The binder covers a patch of loops and strands on an Fe2OG dioxygenase domain-containing protein from a Flavobacteriales bacterium, a surface where hydrophobic side chains lie among acidic and basic ones. Our binder is a nanobody of 116 residues. Every structure here is predicted, and every verdict on binding is inferred from those structures rather than measured.

The target sequence is: MINPIFEKIAEQILSQSIAIKDDVLDSCVLDALAQEALTEYSQGEFKDAKIGKGIAMQRISEVRGDKVFWLNKVDASARLKTYWNWVEGLQDYLSEYFRIYLERTELHFAVYPIGAFYSPHVDQFRDQGNRVFSLILYLNKDWKPADGGQLRVYNDDGTFYDIQPIHGRVVCFRSDQILHKVLEANKPRISLTGWMRRDAFTL

The starting nanobody is: EVKLVESGGGLVQPGGSLRLSCAASGSDISYFFLGWYRQTPGKQRDLVADIDIGGDADYGDSVKGRFTISRDNTKNTVYLQMNSLKPEDTAVYYCYGISTSRKEYWGQGTQVTVSS

The predicted pose of the binder on its target:
Amino acid sequence: MINPIFEKIAEQILSQSIAIKDDVLDSCVLDALAQEALTEYSQGEFKDAKIGKGIAMQRISEVRGDKVFWLNKVDASARLKTYWNWVEGLQDYLSEYFRIYLERTELHFAVYPIGAFYSPHVDQFRDQGNRVFSLILYLNKDWKPADGGQLRVYNDDGTFYDIQPIHGRVVCFRSDQILHKVLEANKPRISLTGWMRRDAFTL
Amino acid sequence: EVKLVESGGGLVQPGGSLRLSCAASGSDISYFFLGWYRQTPGKQRDLVADIDIGGDADYGDSVKGRFTISRDNTKNTVYLQMNSLKPEDTAVYYCYGISTSRKEYWGQGTQVTVSS
């Protein structure tokens, strides 16, 4: 059975390299995932985010203010497994739609503390890199535009637009094509973020 | 061929000021994200400041309130005004750019030395 949400996501990515989709998960699942992230964060289990490898890793080691908690599907809660299975279904759909080999998904919770930002970047600077699609699920209940924390997306023509990190919104994009930035917020900004990768798990 | 060339580095006393310039050639910087990184020997490059196409600027924690980044697209140049300089600001300062076509460019660096 074809998932119409997956088809819409694929069509948006084909036309503009980025898709934005609301209403993917019910509010009960979203609230539970947000609570999981907050629980791990309050217990001090999050770590400073790692920056890319090689020259890119060195150059951007301090441009990223989020803290992350990497997830393991085997140990995941039932609700987190529900989202993970949905992501893997999307991965299979996108792999077939674009004829791109995708081996695995990696996911983490991310929290941007108040005042944290992420400088302009692409998630994968090299074509044919291991990160093919970037995926974000926002977990920010009652988020208002005045709270900040936008994902700013830059177009080739020098214009840009902002995506509000509202609760339950999914953003999926080509990791090597979308130049973006995360603006500062006056509240902690929570997401479930990850990548669809072409490489096998190495550790 | 796009090139970024820094100027304005030098020796300055603590509490002093310098203005760094980064002149671009080979492309119009109105399509660029621009910034400054700095590096001391044996350490990673640290973000000093960056400025997006719309003029939104971000600063590294150690320089916030003291340094100001700006761009002048008509002169194809980005500036870093550095005030209240400290010995800890001693480093090689690199101009950095990323275009809307997702290509990265680095300058060759300019030395800033803050000492008595």

Numbering runs sequentially along each chain, with no antibody scheme. Each round makes one replacement in the current lead, the best design so far.

With p.Ile98Leu in CDR3, is binding to the target tightened or loosened? Tightened, by the look of the prediction. Isoleucine rests against the target's Phe125 and Leu179; leucine keeps Leu179 and trades Phe125 for Pro120. The two side chains are similarly hydrophobic, so the gain probably comes from shape. This design becomes the current lead.

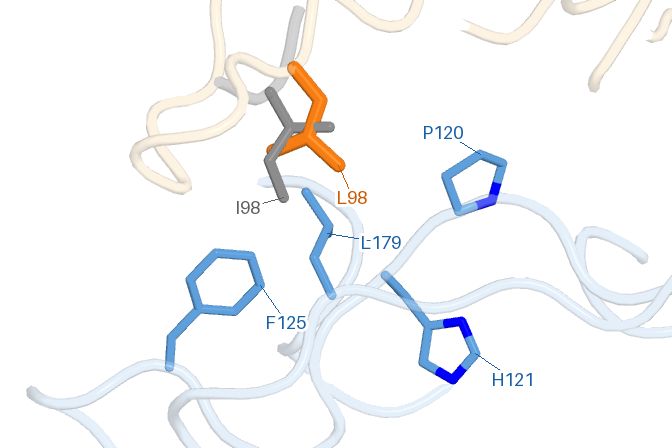
Here p.Ile98Leu appears with target Pro120, Phe125 and Leu179, the old side chain gray, the new one orange and the target's residues blue. The close-ups each come from a single predicted structure, whose polar contacts are dashed; the text goes by what most predictions agree on, which may be fewer bonds.

Could p.Arg102Ser, also in CDR3, weaken the interaction? Yes, it is predicted to. Arginine forms a salt bridge with the target's Asp156, lies against Val122 and Gln177, and hydrogen-bonds to the Gln177 backbone. Short, uncharged serine only grazes target Val122 and Leu179, so we retain arginine.

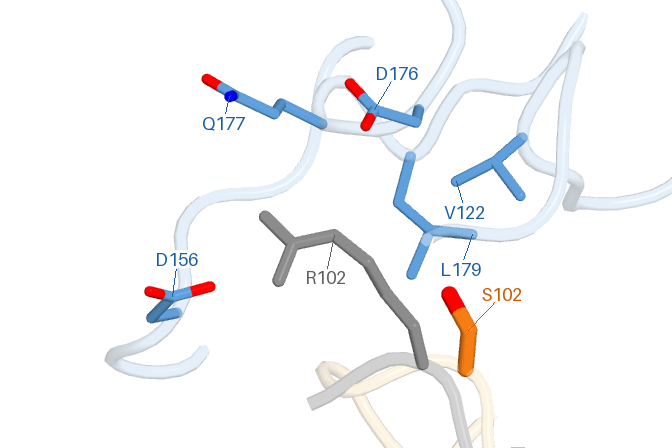
The site of p.Arg102Ser is shown with target Val122, Asp156, Gln177 and Leu179.

Does p.Leu98Ser in CDR3 help or hurt? It hurts predicted binding. Leucine's contacts with target Pro120 and Leu179 disappear, and serine finds no lasting partner. Other losses include the salt bridge from binder Arg102 to target Asp156, which suggests that hydrophobic bulk here also steadies the neighbours.

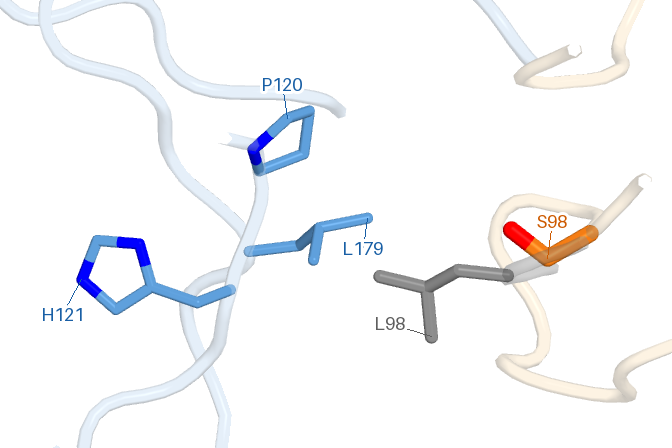
Target Pro120, His121 and Leu179 accompany p.Leu98Ser.

Does p.Glu104Ile in CDR3 improve complementarity at the interface? No, computed binding is essentially unchanged. Isoleucine preserves glutamate's contact with target Phe125 and adds Ile60, while the nanobody's framework picks up target Lys53 and Met57. The extra contacts bring no evident benefit, and glutamate stays.

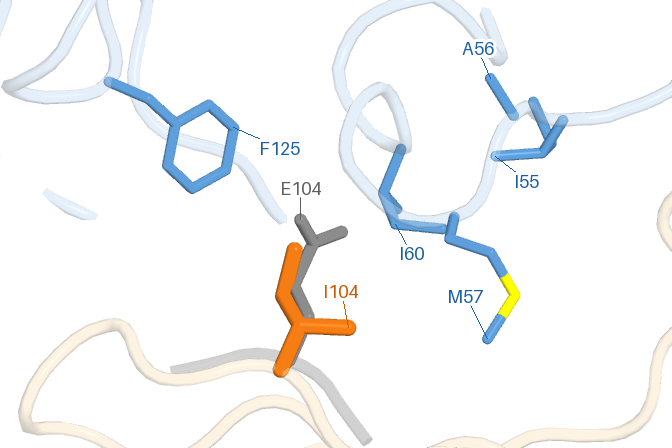
This view places p.Glu104Ile among target Met57, Ile60 and Phe125.

Give me a call on p.Tyr96Ile in CDR3: keep, cut, or indifferent? Cut; modelled binding worsens. Tyrosine has no stable target contact in the current lead, whereas isoleucine reaches target Ile60. But despite other gains, binder Arg102 loses its salt bridge to target Asp156, which may outweigh the new packing.

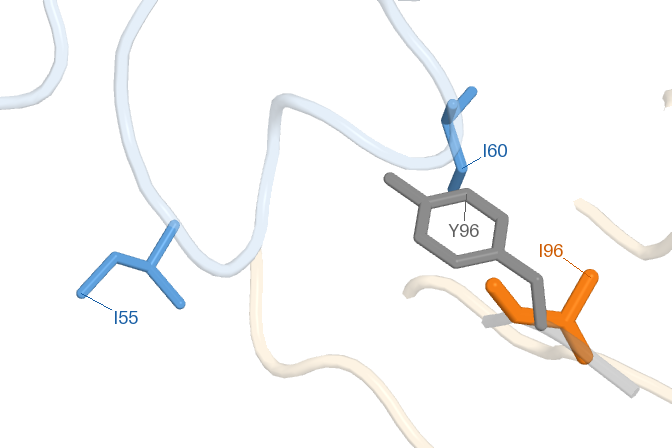
Target Ile55 and Ile60 are drawn beside p.Tyr96Ile.

With p.Arg102Tyr in CDR3, is binding tightened or loosened? Loosened greatly, according to the prediction. The nanobody can no longer be placed reliably, so we have no new contacts to read. A neutral ring presumably cannot replace arginine's charge pairing with target Asp156 or its flexible reach to Gln177.

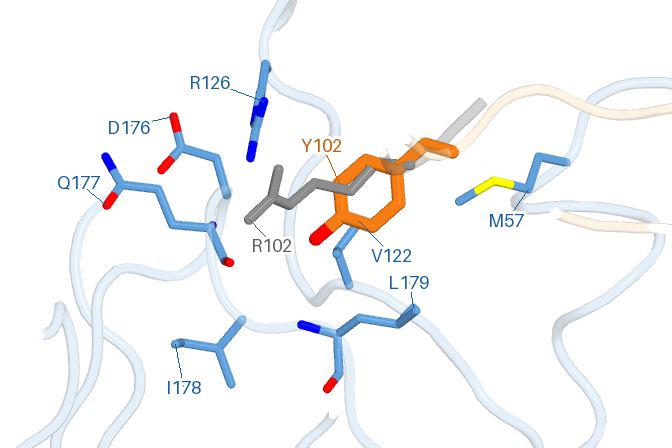
We see p.Arg102Tyr with target Val122, Asp176, Gln177 and Leu179.

Could p.Glu104Trp in CDR3 weaken the interaction? Yes, weaker binding is expected. Tryptophan leaves target Phe125 for Met57, Gln58 and Ser61, and binder Asp50 loses its hydrogen bond to target Ser119. Since isoleucine is tolerated here, the trouble is more likely bulk than the loss of charge.

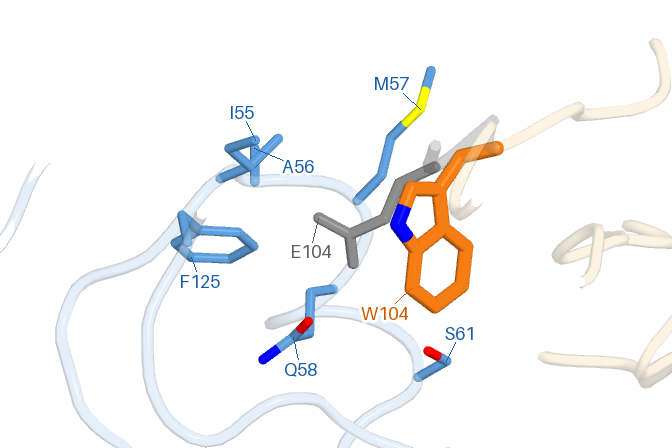
The close-up shows p.Glu104Trp with target Met57, Gln58, Ser61 and Phe125.

Does p.Gly54Tyr in CDR2 help or hurt? It hurts badly in the model. Glycine only brushes target Phe160, and with tyrosine no trustworthy bound arrangement emerges. Perhaps the ring has no room, or the loop needs a backbone shape that favors glycine; the contacts cannot tell us.

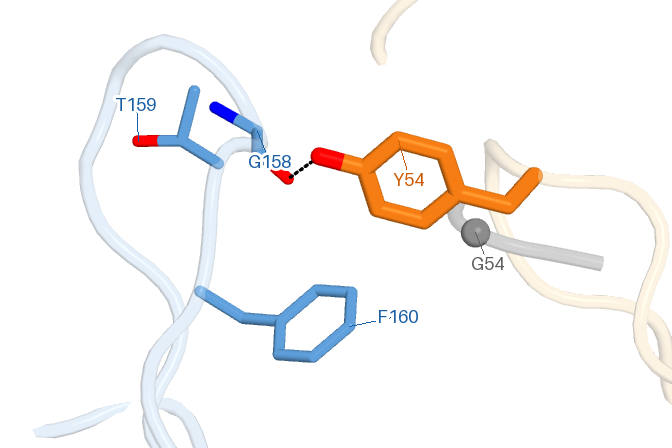
Target Gly158, Thr159 and Phe160 appear with p.Gly54Tyr.

Does p.Asp58Asn in CDR2 improve complementarity? Yes, predicted binding improves. Aspartate makes a salt bridge with target Lys181 but also sits near the target's negative Glu184. Neutral asparagine gives up both charge interactions and still leans on target Phe117. Relief from repulsion seems worth more than the bridge, and we carry this replacement forward.

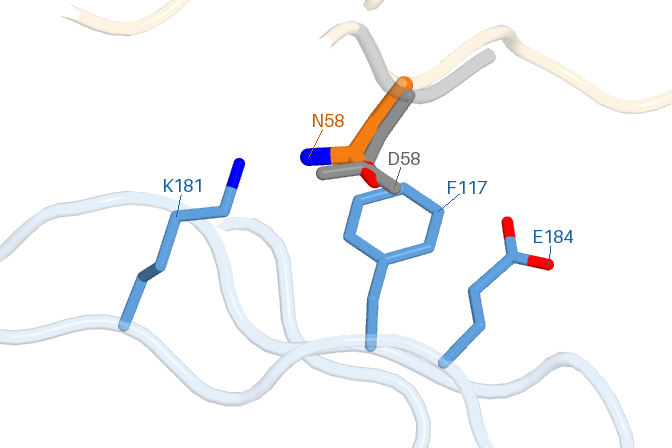
Here p.Asp58Asn is drawn with target Phe117, Lys181 and Glu184.

What is your call on p.Asp52Trp in CDR2: keep, cut, or indifferent? Cut; computed binding worsens sharply. In the current lead, this aspartate pairs with the target's Arg152 and Lys181, and both touches and hydrogen-bonds to Tyr154. Tryptophan leaves the binding mode unresolved, plausibly because a large neutral ring dismantles that polar network.

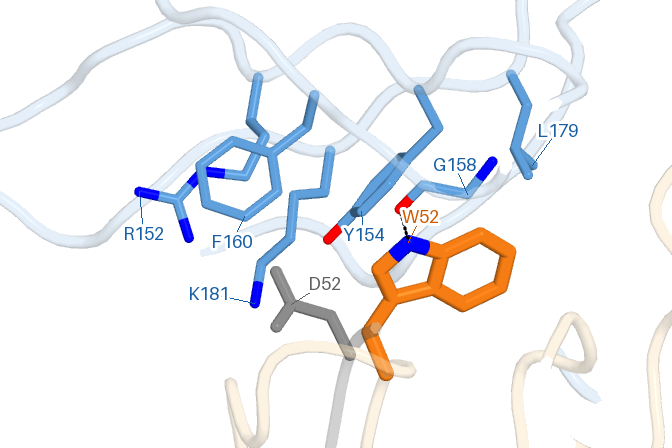
The site of p.Asp52Trp appears with target Arg152, Tyr154 and Lys181.

With p.Thr100Tyr in CDR3, is binding tightened or loosened? Loosened, by the look of the model. Threonine touches target Asp156 and hydrogen-bonds to its backbone. Tyrosine extends the contact to target Tyr154 and Asn155 and adds hydrogen bonds, including to the Asp156 side chain. Yet binder Arg102 loses its bridge to that aspartate and its packing against target Gln177, so tyrosine may be displacing a more valuable neighbour.

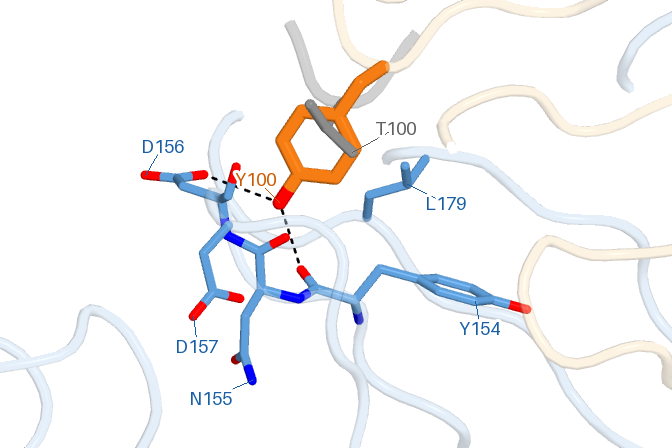
Target Tyr154, Asn155 and Asp156 are shown around p.Thr100Tyr.

Could p.Leu98Gln in CDR3 weaken the interaction? Yes, the prediction is that it does. Leucine's contact with target Pro120 goes, glutamine settles against nothing, and binder Thr100 loses its hydrogen bond to the target's Asp156 backbone. New hydrogen bonds from CDR2 to target Lys181 apparently cannot compensate. Glutamine is near leucine in size, which points to a need for hydrophobic character.

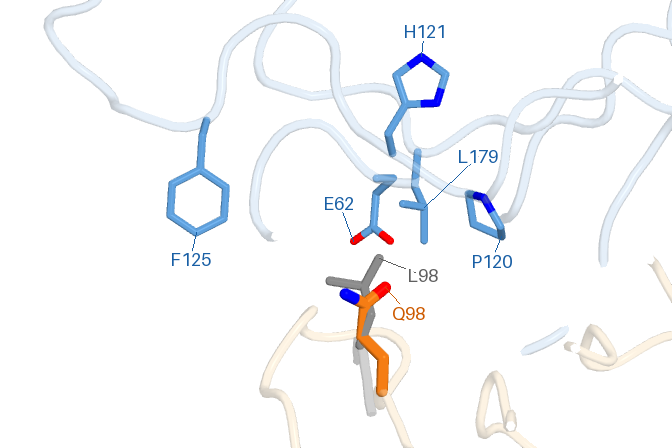
This view shows p.Leu98Gln with target Pro120, Phe125 and Leu179.

Does p.Asp56Trp in CDR2 help or hurt? It is expected to hurt. Aspartate's salt bridge to target Lys181 gives way to glancing contacts with Arg152, Phe160 and Lys181. This basic patch seems to prefer a compact acid to a loosely seated ring.

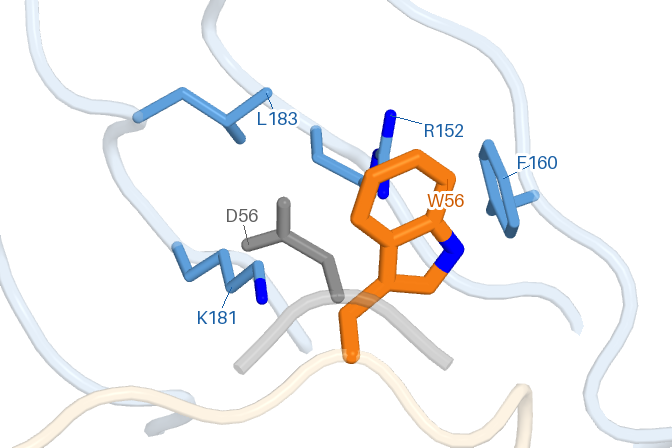
Target Arg152, Phe160 and Lys181 accompany p.Asp56Trp.

Does p.Phe33Met in CDR1 improve complementarity? Yes, modelled binding improves. Methionine meets the same target residues as phenylalanine: Pro120, Tyr154 and Leu179. Nearby, binder Leu98 gains target Phe125 and binder Tyr31 gains target Gly158, though binder Arg102 comes off target Leu179. A flexible chain may let the hydrophobic cluster settle better than a rigid ring does. Methionine joins the current lead.

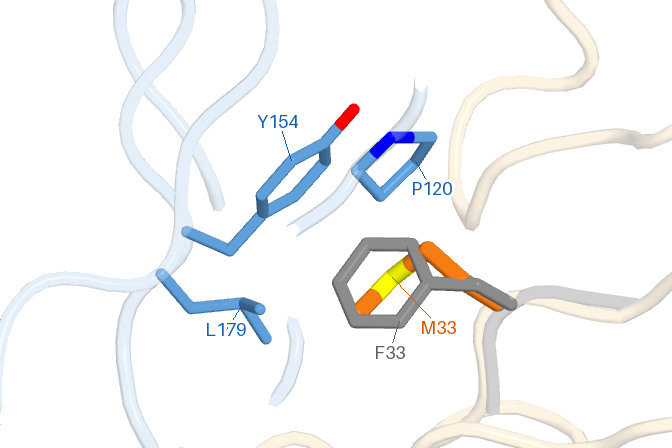
We see p.Phe33Met with target Pro120, Tyr154 and Leu179.

Give me a call on p.Tyr31Arg in CDR1: keep, cut, or indifferent? Indifferent; predicted binding is about flat. Tyrosine lies against target Asp157 and Gly158. Arginine retains only Asp157 and forms no salt bridge despite their opposite charges, so the current lead keeps tyrosine.

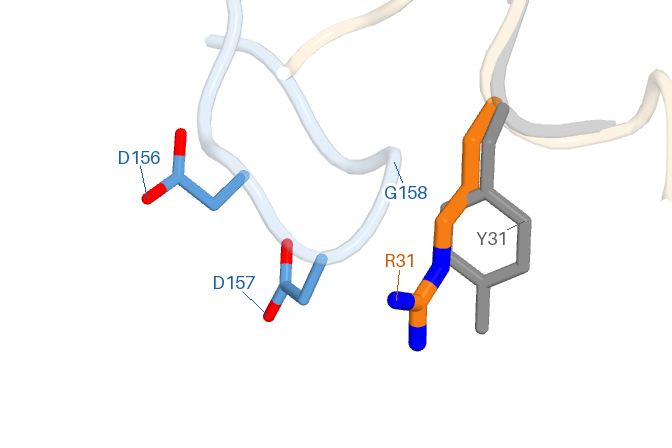
Target Asp156, Asp157 and Gly158 are drawn with p.Tyr31Arg.

The best design overall combines p.Phe33Met, p.Asp58Asn and p.Ile98Leu. It is predicted to bind far better than the starting nanobody, and its interface is modelled with confidence.

Its sequence is: EVKLVESGGGLVQPGGSLRLSCAASGSDISYFMLGWYRQTPGKQRDLVADIDIGGDANYGDSVKGRFTISRDNTKNTVYLQMNSLKPEDTAVYYCYGLSTSRKEYWGQGTQVTVSS

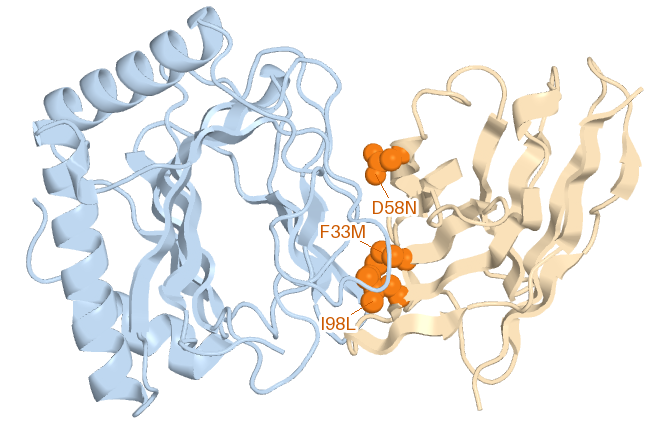
The whole final complex shows the target in pale blue and the binder in pale orange, with side chains that differ from the start as orange spheres.

So what does this target want from a binder? The predictions favor medium-sized hydrophobic side chains, binder Met33 and Leu98, over the target's Pro120, Phe125, Tyr154 and Leu179. Around them they favor matched charges: binder Asp52 and Asp56 facing the basic patch of target Arg152 and Lys181, and binder Arg102 facing target Asp156, with a small Thr100 alongside on the binder. Near target Glu184, they prefer neutral asparagine to aspartate at binder position 58.

Binder positions 31 and 104 allow some latitude. The predictions disfavor polar side chains at binder position 98, isoleucine at 96, and the large aromatics tried at 52, 54, 56, 100, 102 and 104. They also warn against added contacts that come at the cost of the salt bridge between binder Arg102 and target Asp156.